# Fitting a nanobody to a bacterial DUF1858 domain-containing protein

This site on a bacterial DUF1858 domain-containing protein poses a mixed chemical problem. A loop of mostly small, uncharged residues offers backbone groups and modest nonpolar surfaces, while the helices beside it mix hydrophobic side chains with glutamates. A binder has to accommodate both.

Target sequence: MKKKKIEISLESNIMEIIENYPEAIEVFVEYNLPCVGCSAARYESIKDIVAEFGIDGDELIGKIKEGIN

Starting nanobody: QVQLQESGGGLVQAGGSLRLSCAASGRTDDVIEYGWFRQAPGKEREFVATIAVRNGRAYYTDSVKGRFTISRDNAKNTVYLQMNSLKPDDTAVYYCAAIEVIRTGGRVSGIEEYWGQGTQVTVSS

In silico complex, binder last:
Amino acid sequence: MKKKKIEISLESNIMEIIENYPEAIEVFVEYNLPCVGCSAARYESIKDIVAEFGIDGDELIGKIKEGIN
Amino acid sequence: QVQLQESGGGLVQAGGSLRLSCAASGRTDDVIEYGWFRQAPGKEREFVATIAVRNGRAYYTDSVKGRFTISRDNAKNTVYLQMNSLKPDDTAVYYCAAIEVIRTGGRVSGIEEYWGQGTQVTVSS
């Protein structure tokens, strides 16, 4: 997998994160989030997901950054 | 490989109910999510409902909330869509889908999407 550097923040596009860092899928699964594959079109950004499910956005982003290293 | 087979479609009058089934077979150990999608003639396929394997959490498109229920029987590896208060606008081919995580060296490297052949639901006025 080619490691394209993208900024990971609340505004980050979820599909773009998954395309560049498939490892992030495990984090979304850990949080039981329905935002991968064919269901991902409902949510554009991390902000949308954290708002919908009441999740700590900074914690989620931290976990994603941890998994991609 | 995951194979999906839908059943339970048919013709029903408006206000009626149907229960769709989706039997999953093959290697399902890494499937993380199942869903139902539908496609009406001349329209793009649209999301209806999804259920997470790990905790059973379900999500629905707005137009079916309160009327449709997705559920899963883990022992039978079968996903259901209970459709109540059906409307003519619900007429479509309904597809079951599964999302499998793909691993390389024990790490997630991608996903694979699997689709059934579809089952026709026709709601008459």

All structures and binding outcomes here are predictions, with no experimental measurements behind them. Numbering is sequential along each chain and follows no antibody scheme.

Initially, binder Glu33, Thr50, Ile99 and Glu113 meet the target loop from Pro34 to Ser39, while binder Arg103 and Arg107 pair with target Glu26 and Glu23. Each trial modifies the parent sequence, the best design so far, and mutations carry forward only when they improve on it.

## Trial 1: Y59L, G106N, G110A

Swapped into the parent sequence, Y59L, G106N and G110A do not appreciably alter predicted binding. In CDR2, leucine keeps the tyrosine's contacts with target Pro34 and Phe53 but loses Arg42. Neither new CDR3 side chain engages the target steadily, and the pose shifts, trading contacts elsewhere.

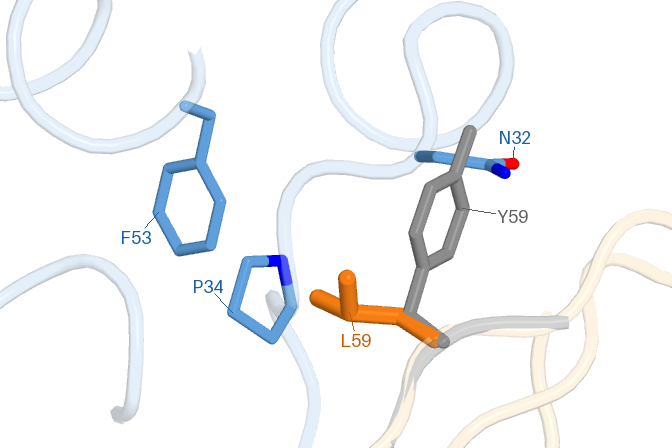
Y59L near target Pro34 and Phe53, with the old binder laid onto the new pose, the old side chain gray, the new one orange and target residues blue. Dashes in these pictures mark polar contacts in a single prediction; the text goes by what most predictions agree on, which may be fewer bonds.

## Trial 2: Y59W, R103K, V108W, S109D

The Y59W, R103K, V108W and S109D variant is predicted to bind about as strongly as the parent sequence. Binder Trp59 exchanges target Arg42 for Glu52, and binder Trp108 adds target Val29, but Lys103 drops the salt bridge to target Glu26. Binder Asp109 stays peripheral. Gains and losses may cancel.

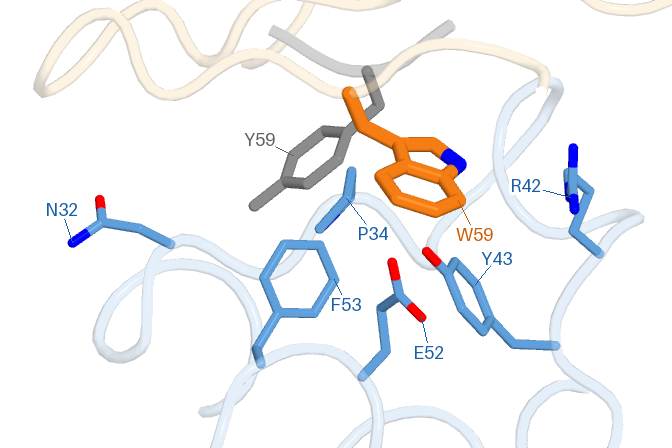
Y59W beside target Pro34, Arg42, Glu52 and Phe53.

## Trial 3: R57I

With R57I, interaction with the target is expected to be essentially unaffected. The CDR2 arginine only grazes target Tyr31, Asn32 and Phe53. Isoleucine settles against Asn32, but binder Arg54 loses a hydrogen bond to the target backbone.

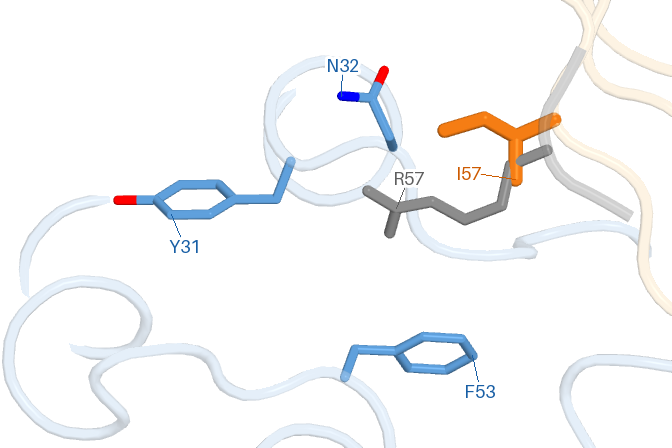
R57I beside target Tyr31, Asn32 and Phe53.

## Trial 4: R57Y, Y59W, G106W, E113Y

Together, R57Y, Y59W, G106W and E113Y render the modelled binder less sticky toward the target. No reliable pose emerges, so contacts cannot explain the loss. All introduce aromatic rings, including where binder Glu113 hydrogen-bonds to the backbone of target Cys38, but none can be blamed individually.

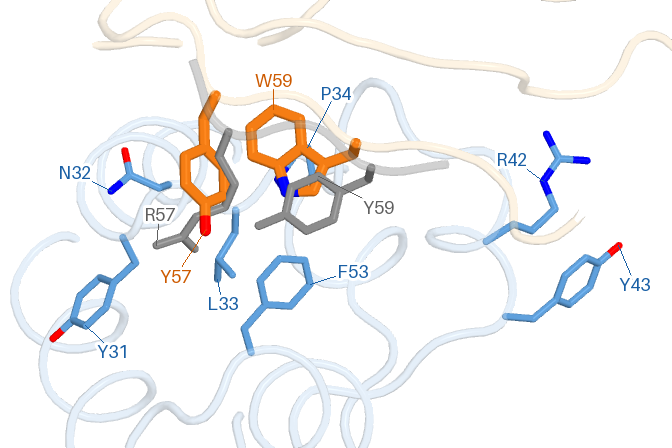
Y59W and R57Y with target Tyr31, Asn32, Pro34 and Phe53.

## Trial 5: V108M

Placed in the parent sequence, V108M impairs predicted binding. The CDR3 valine rests against target Ile25 and Glu26, whereas the methionine variant cannot be placed with confidence. Tryptophan is tolerated here in trial 2, alongside other mutations, so flexibility or shape may matter more than size.

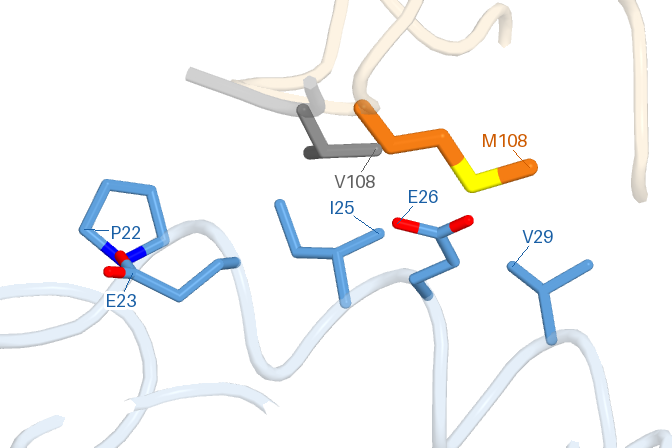
V108M with target Ile25, Glu26 and Val29.

## Trial 6: V101I

The V101I variant is computed to bind about as well as the parent sequence. The CDR3 valine only brushes target Ile25, and isoleucine finds no lasting contact, which probably leaves its extra carbon unused.

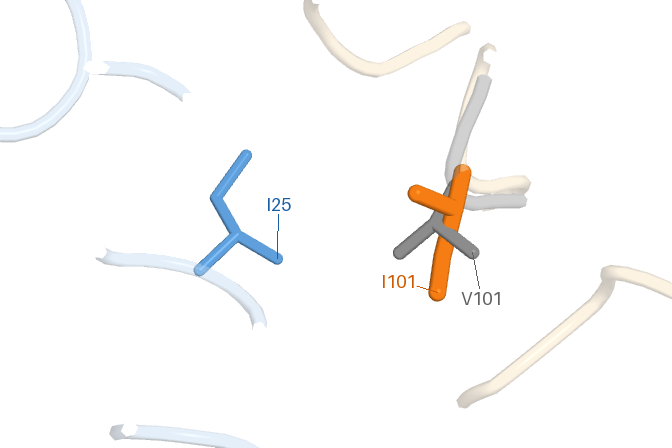
V101I near target Ile25.

## Trial 7: R54D, I99V, R103Y

Under R54D, I99V and R103Y, the predicted interaction is largely unaffected. Binder Asp54 loses the arginine's hydrogen bonds to the backbone of target Val29 and Glu30. Binder Val99 keeps target Gly37 but releases Cys38, and binder Tyr103 forfeits the salt bridge to target Glu26. Neither arginine appears essential.

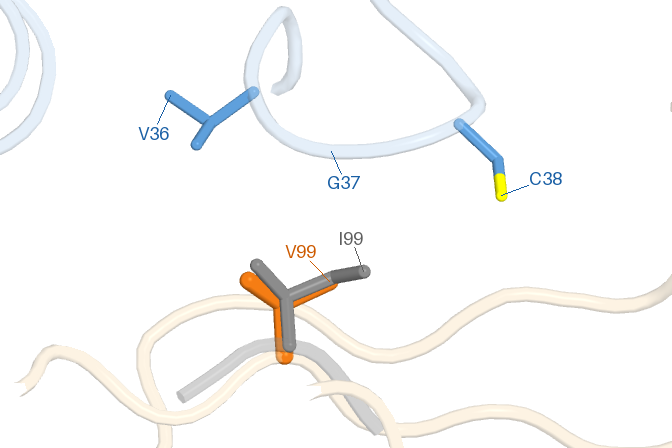
I99V beside target Val36, Gly37 and Cys38.

## Trial 8: Y59K, I99T, V108A, E112R

Combined, Y59K, I99T, V108A and E112R make the modelled binder stickier toward the target. Where binder Tyr59 lies against target Pro34, Arg42 and Phe53, lysine forms salt bridges with target Glu44 and Glu52. Binder Thr99 keeps target Gly37, Ala108 preserves the valine's contacts, and Arg112, like the glutamate it replaces, has no steady partner.

Binder Glu33 also gains hydrogen bonds to the backbone of target Cys35 and Val36. Charge pairing and better loop recognition are plausible causes, though no mutation is isolated. All four carry forward.

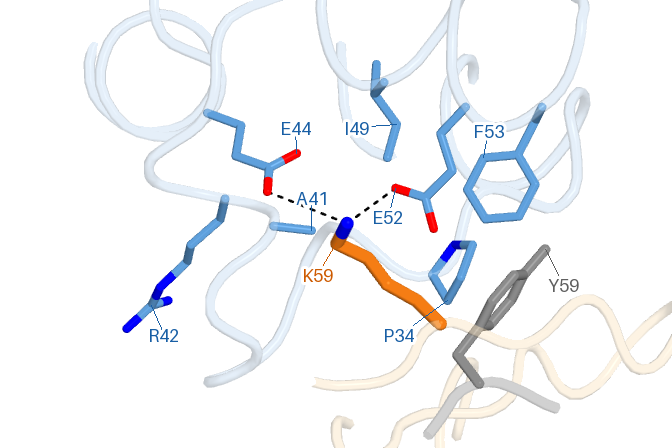
Y59K among target Pro34, Glu44, Glu52 and Phe53.

## Trial 9: S109G

Introduced into the new parent sequence, S109G leaves predicted binding about the same. Serine and glycine both merely skim target Pro22, suggesting that this CDR3 side chain contributes little.

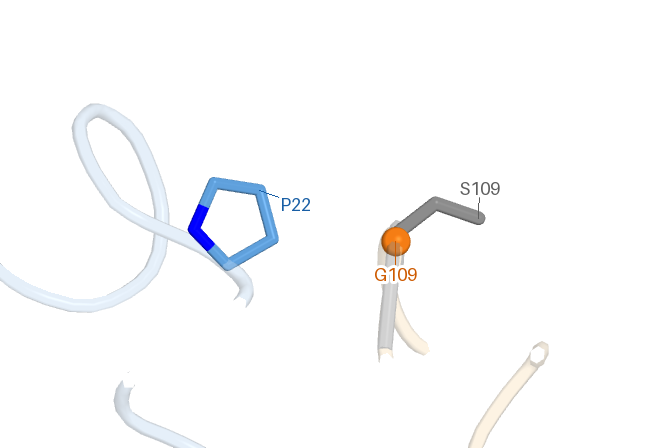
S109G near target Pro22.

## Trial 10: G110A

The G110A variant is expected to bind about as strongly as the parent sequence. This CDR3 position stays at the fringe of target Pro22 and Ile25, and a new contact between binder Ile111 and target Val36 brings no evident benefit.

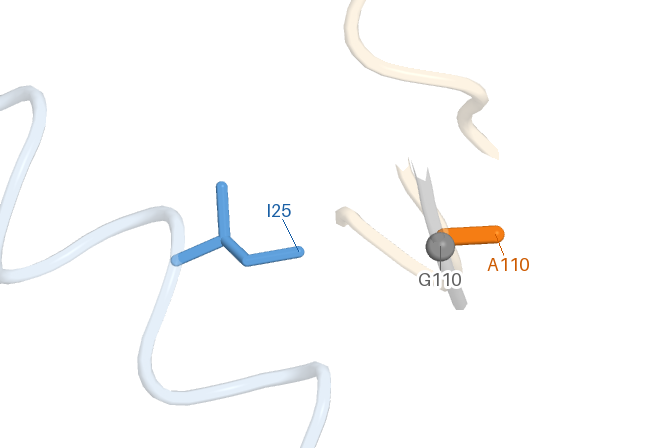
G110A near target Ile25.

## Trial 11: N55G, R57I, A58T, A108V

With N55G, R57I, A58T and A108V, the computed interaction is much the same. Binder Gly55 largely releases target Asn32, while Ile57 picks it up but loses the hydrogen bond that Arg57 now makes to the backbone of target Tyr31. Binder Thr58 remains marginal, and Val108 keeps target Ile25 but not Glu26.

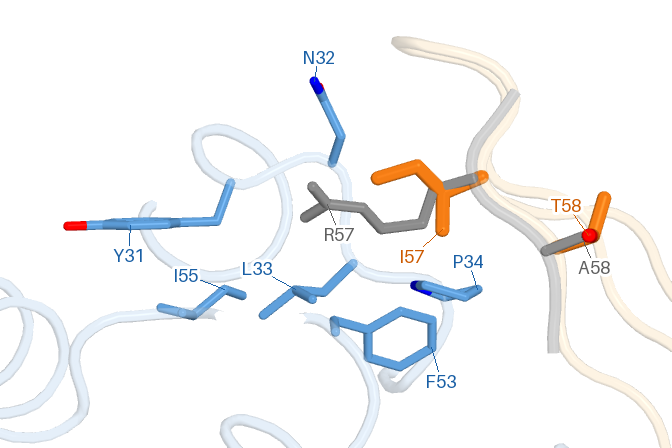
R57I and A58T near target Tyr31, Asn32, Pro34 and Phe53.

## Trial 12: I32Y, E33Q, K59Y, V101L

Together, I32Y, E33Q, K59Y and V101L render the binder far less sticky in the prediction. Without a dependable pose, only the old contacts offer clues. Tyrosine cannot reproduce binder Lys59's salt bridges, and glutamine removes the charge that binder Glu33 presents to the target backbone from Cys35 to Gly37. The fit of binder Ile32 against target Val29 and Val36, or binder Val101 against target Ile25, may also suffer.

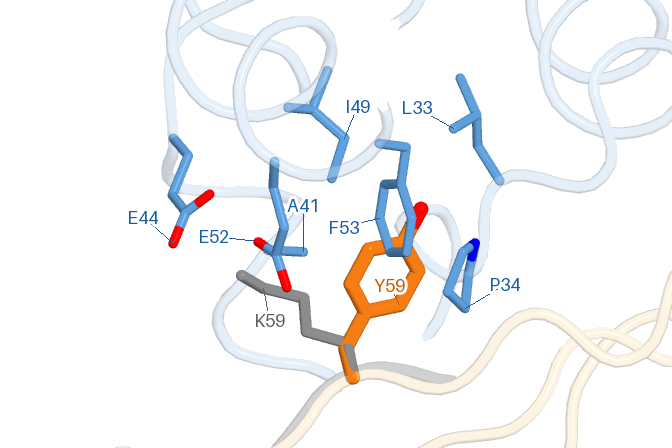
K59Y near target Glu44, Glu52 and Phe53, with the variant laid onto the earlier design's pose.

## Trial 13: E113W

Swapped into the parent sequence, E113W weakens predicted binding. The CDR3 glutamate touches target Cys38 and hydrogen-bonds to its backbone; tryptophan moves both interactions to target Gly37. A bulky ring may fit this loop poorly, consistent with the tyrosine at this position in trial 4.

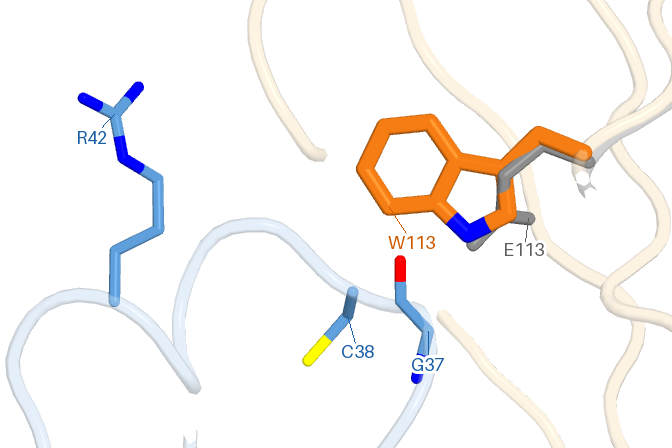
E113W beside target Gly37, Cys38 and Arg42.

## Trial 14: T50W, R107K, G110L

The T50W, R107K and G110L variant roughly matches the parent sequence in predicted affinity. In CDR2, Trp50 extends beyond target Pro34 to Leu33 and Ser39. Binder Lys107 loses the arginine's links to target Glu23 and Gly67, perhaps offsetting that gain, and binder Leu110 finds no stable partner.

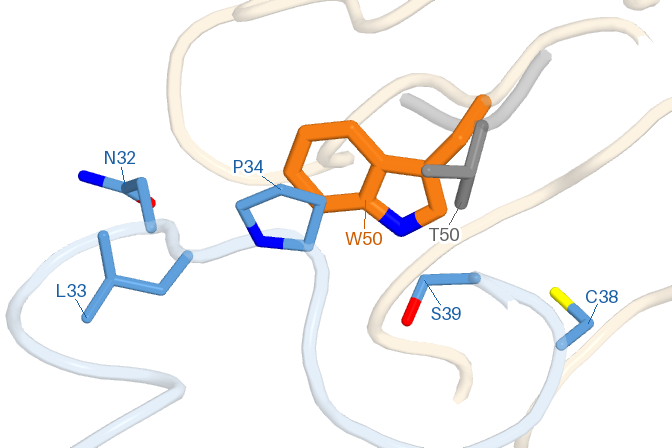
T50W beside target Leu33, Pro34 and Ser39.

## Trial 15: V101I, S109A, E113L

Under V101I, S109A and E113L, interaction with the target is predicted to be favored. Binder Ile101 retains target Ile25, and binder Ala109 still only grazes target Pro22. Leucine at 113 gives up the glutamate's hold on target Cys38 and rests on Gly37, while binder Glu33 and Thr50 gain hydrogen bonds to that cysteine's backbone.

Leucine may spare the cost of partly burying a charge while other residues satisfy the loop, although its effect is not isolated. All three mutations carry forward.

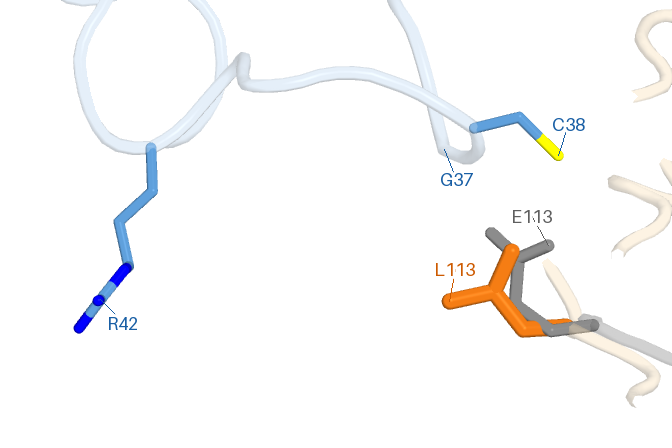
E113L beside target Gly37, Cys38 and Arg42.

## Trial 16: N55K

On its own, N55K makes the modelled binder stickier toward the target. The CDR2 lysine keeps the asparagine's contact with target Asn32 and adds a hydrogen bond to it through its own backbone. Nearby, binder Ala52 closes onto target Asn32 and Pro34. No new salt bridge appears, so better seating of CDR2, perhaps helped by general attraction to an acidic target, is a likely explanation. N55K carries forward.

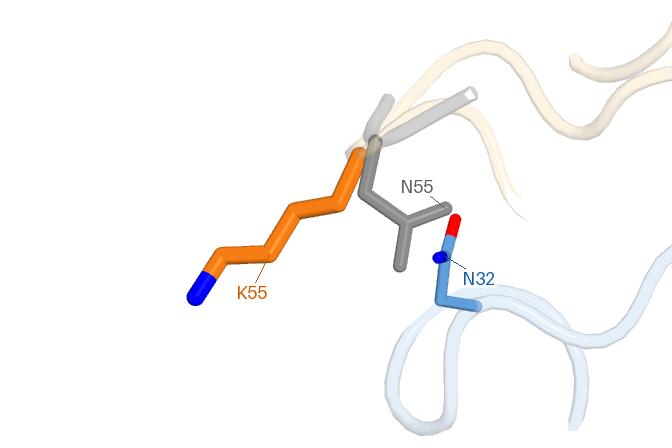
N55K beside target Asn32.

## Trial 17: I32M, T50I, A98L

Added to the parent sequence, I32M, T50I and A98L severely impair predicted binding. Binder Met32 adds target Ile25, binder Ile50 adds target Ser39, and binder Leu98 hardly reaches target Cys38. Elsewhere, binder Glu33, Phe47 and Arg54 lose contact with target Pro34, Cys38 and Glu30, respectively. These exchanges do not explain so large a loss, though added bulk might strain the binder.

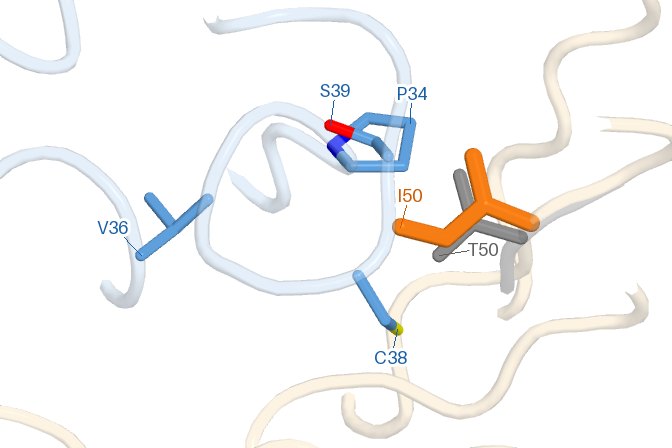
T50I among target Pro34, Val36, Cys38 and Ser39.

## Trial 18: I51L

The I51L variant is predicted to bind about as strongly as the parent sequence. Either isomer at this CDR2 position makes only glancing contact with target Pro34.

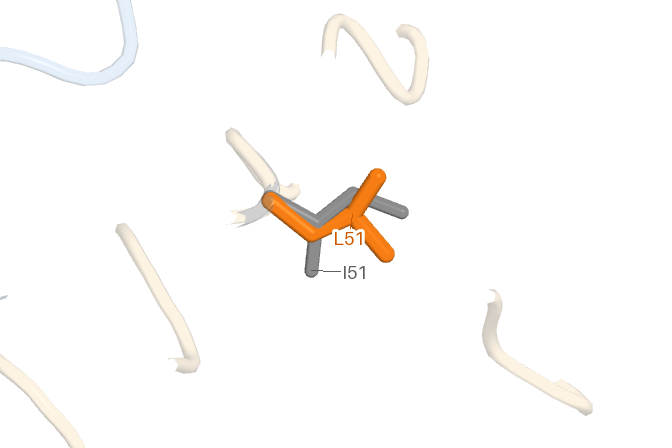
I51L, with no target residue close enough to be drawn.

## The resulting design

The best design comes from trial 16 and carries N55K, Y59K, I99T, V101I, V108A, S109A, E112R and E113L. Its predicted binding is far better than that of the starting nanobody, with moderate confidence in the modelled interface.

Final sequence: QVQLQESGGGLVQAGGSLRLSCAASGRTDDVIEYGWFRQAPGKEREFVATIAVRKGRAKYTDSVKGRFTISRDNAKNTVYLQMNSLKPDDTAVYYCAATEIIRTGGRAAGIRLYWGQGTQVTVSS

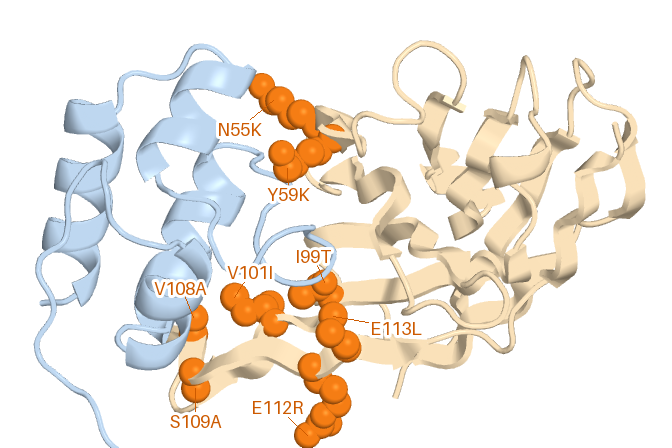
The whole final complex, with the target pale blue, the binder pale orange and side chains that differ from the start as orange spheres.

## What this target wants from a binder

The predictions favor compact polar groups against the target loop. Binder Glu33 hydrogen-bonds along the target backbone from Cys35 to Cys38, flanked by binder Thr50 and Thr99. Nonpolar binder residues Ile32, Phe37, Phe47, Ile111 and Leu113 surround that center.

Farther out, they favor lysine at binder position 59, facing target Glu44 and Glu52, and at position 55, beside target Asn32. Only N55K shows a gain in isolation. The salt bridges from binder Arg103 and Arg107 appear negotiable, and the mutations tried at binder positions 51, 109 and 110 do little on their own.

The predictions argue against an aromatic ring at binder position 113 and methionine at 108. Both of the largest predicted losses come from combinations that replace binder Ile32, so that residue and its neighbor Glu33 are best preserved unless tested separately.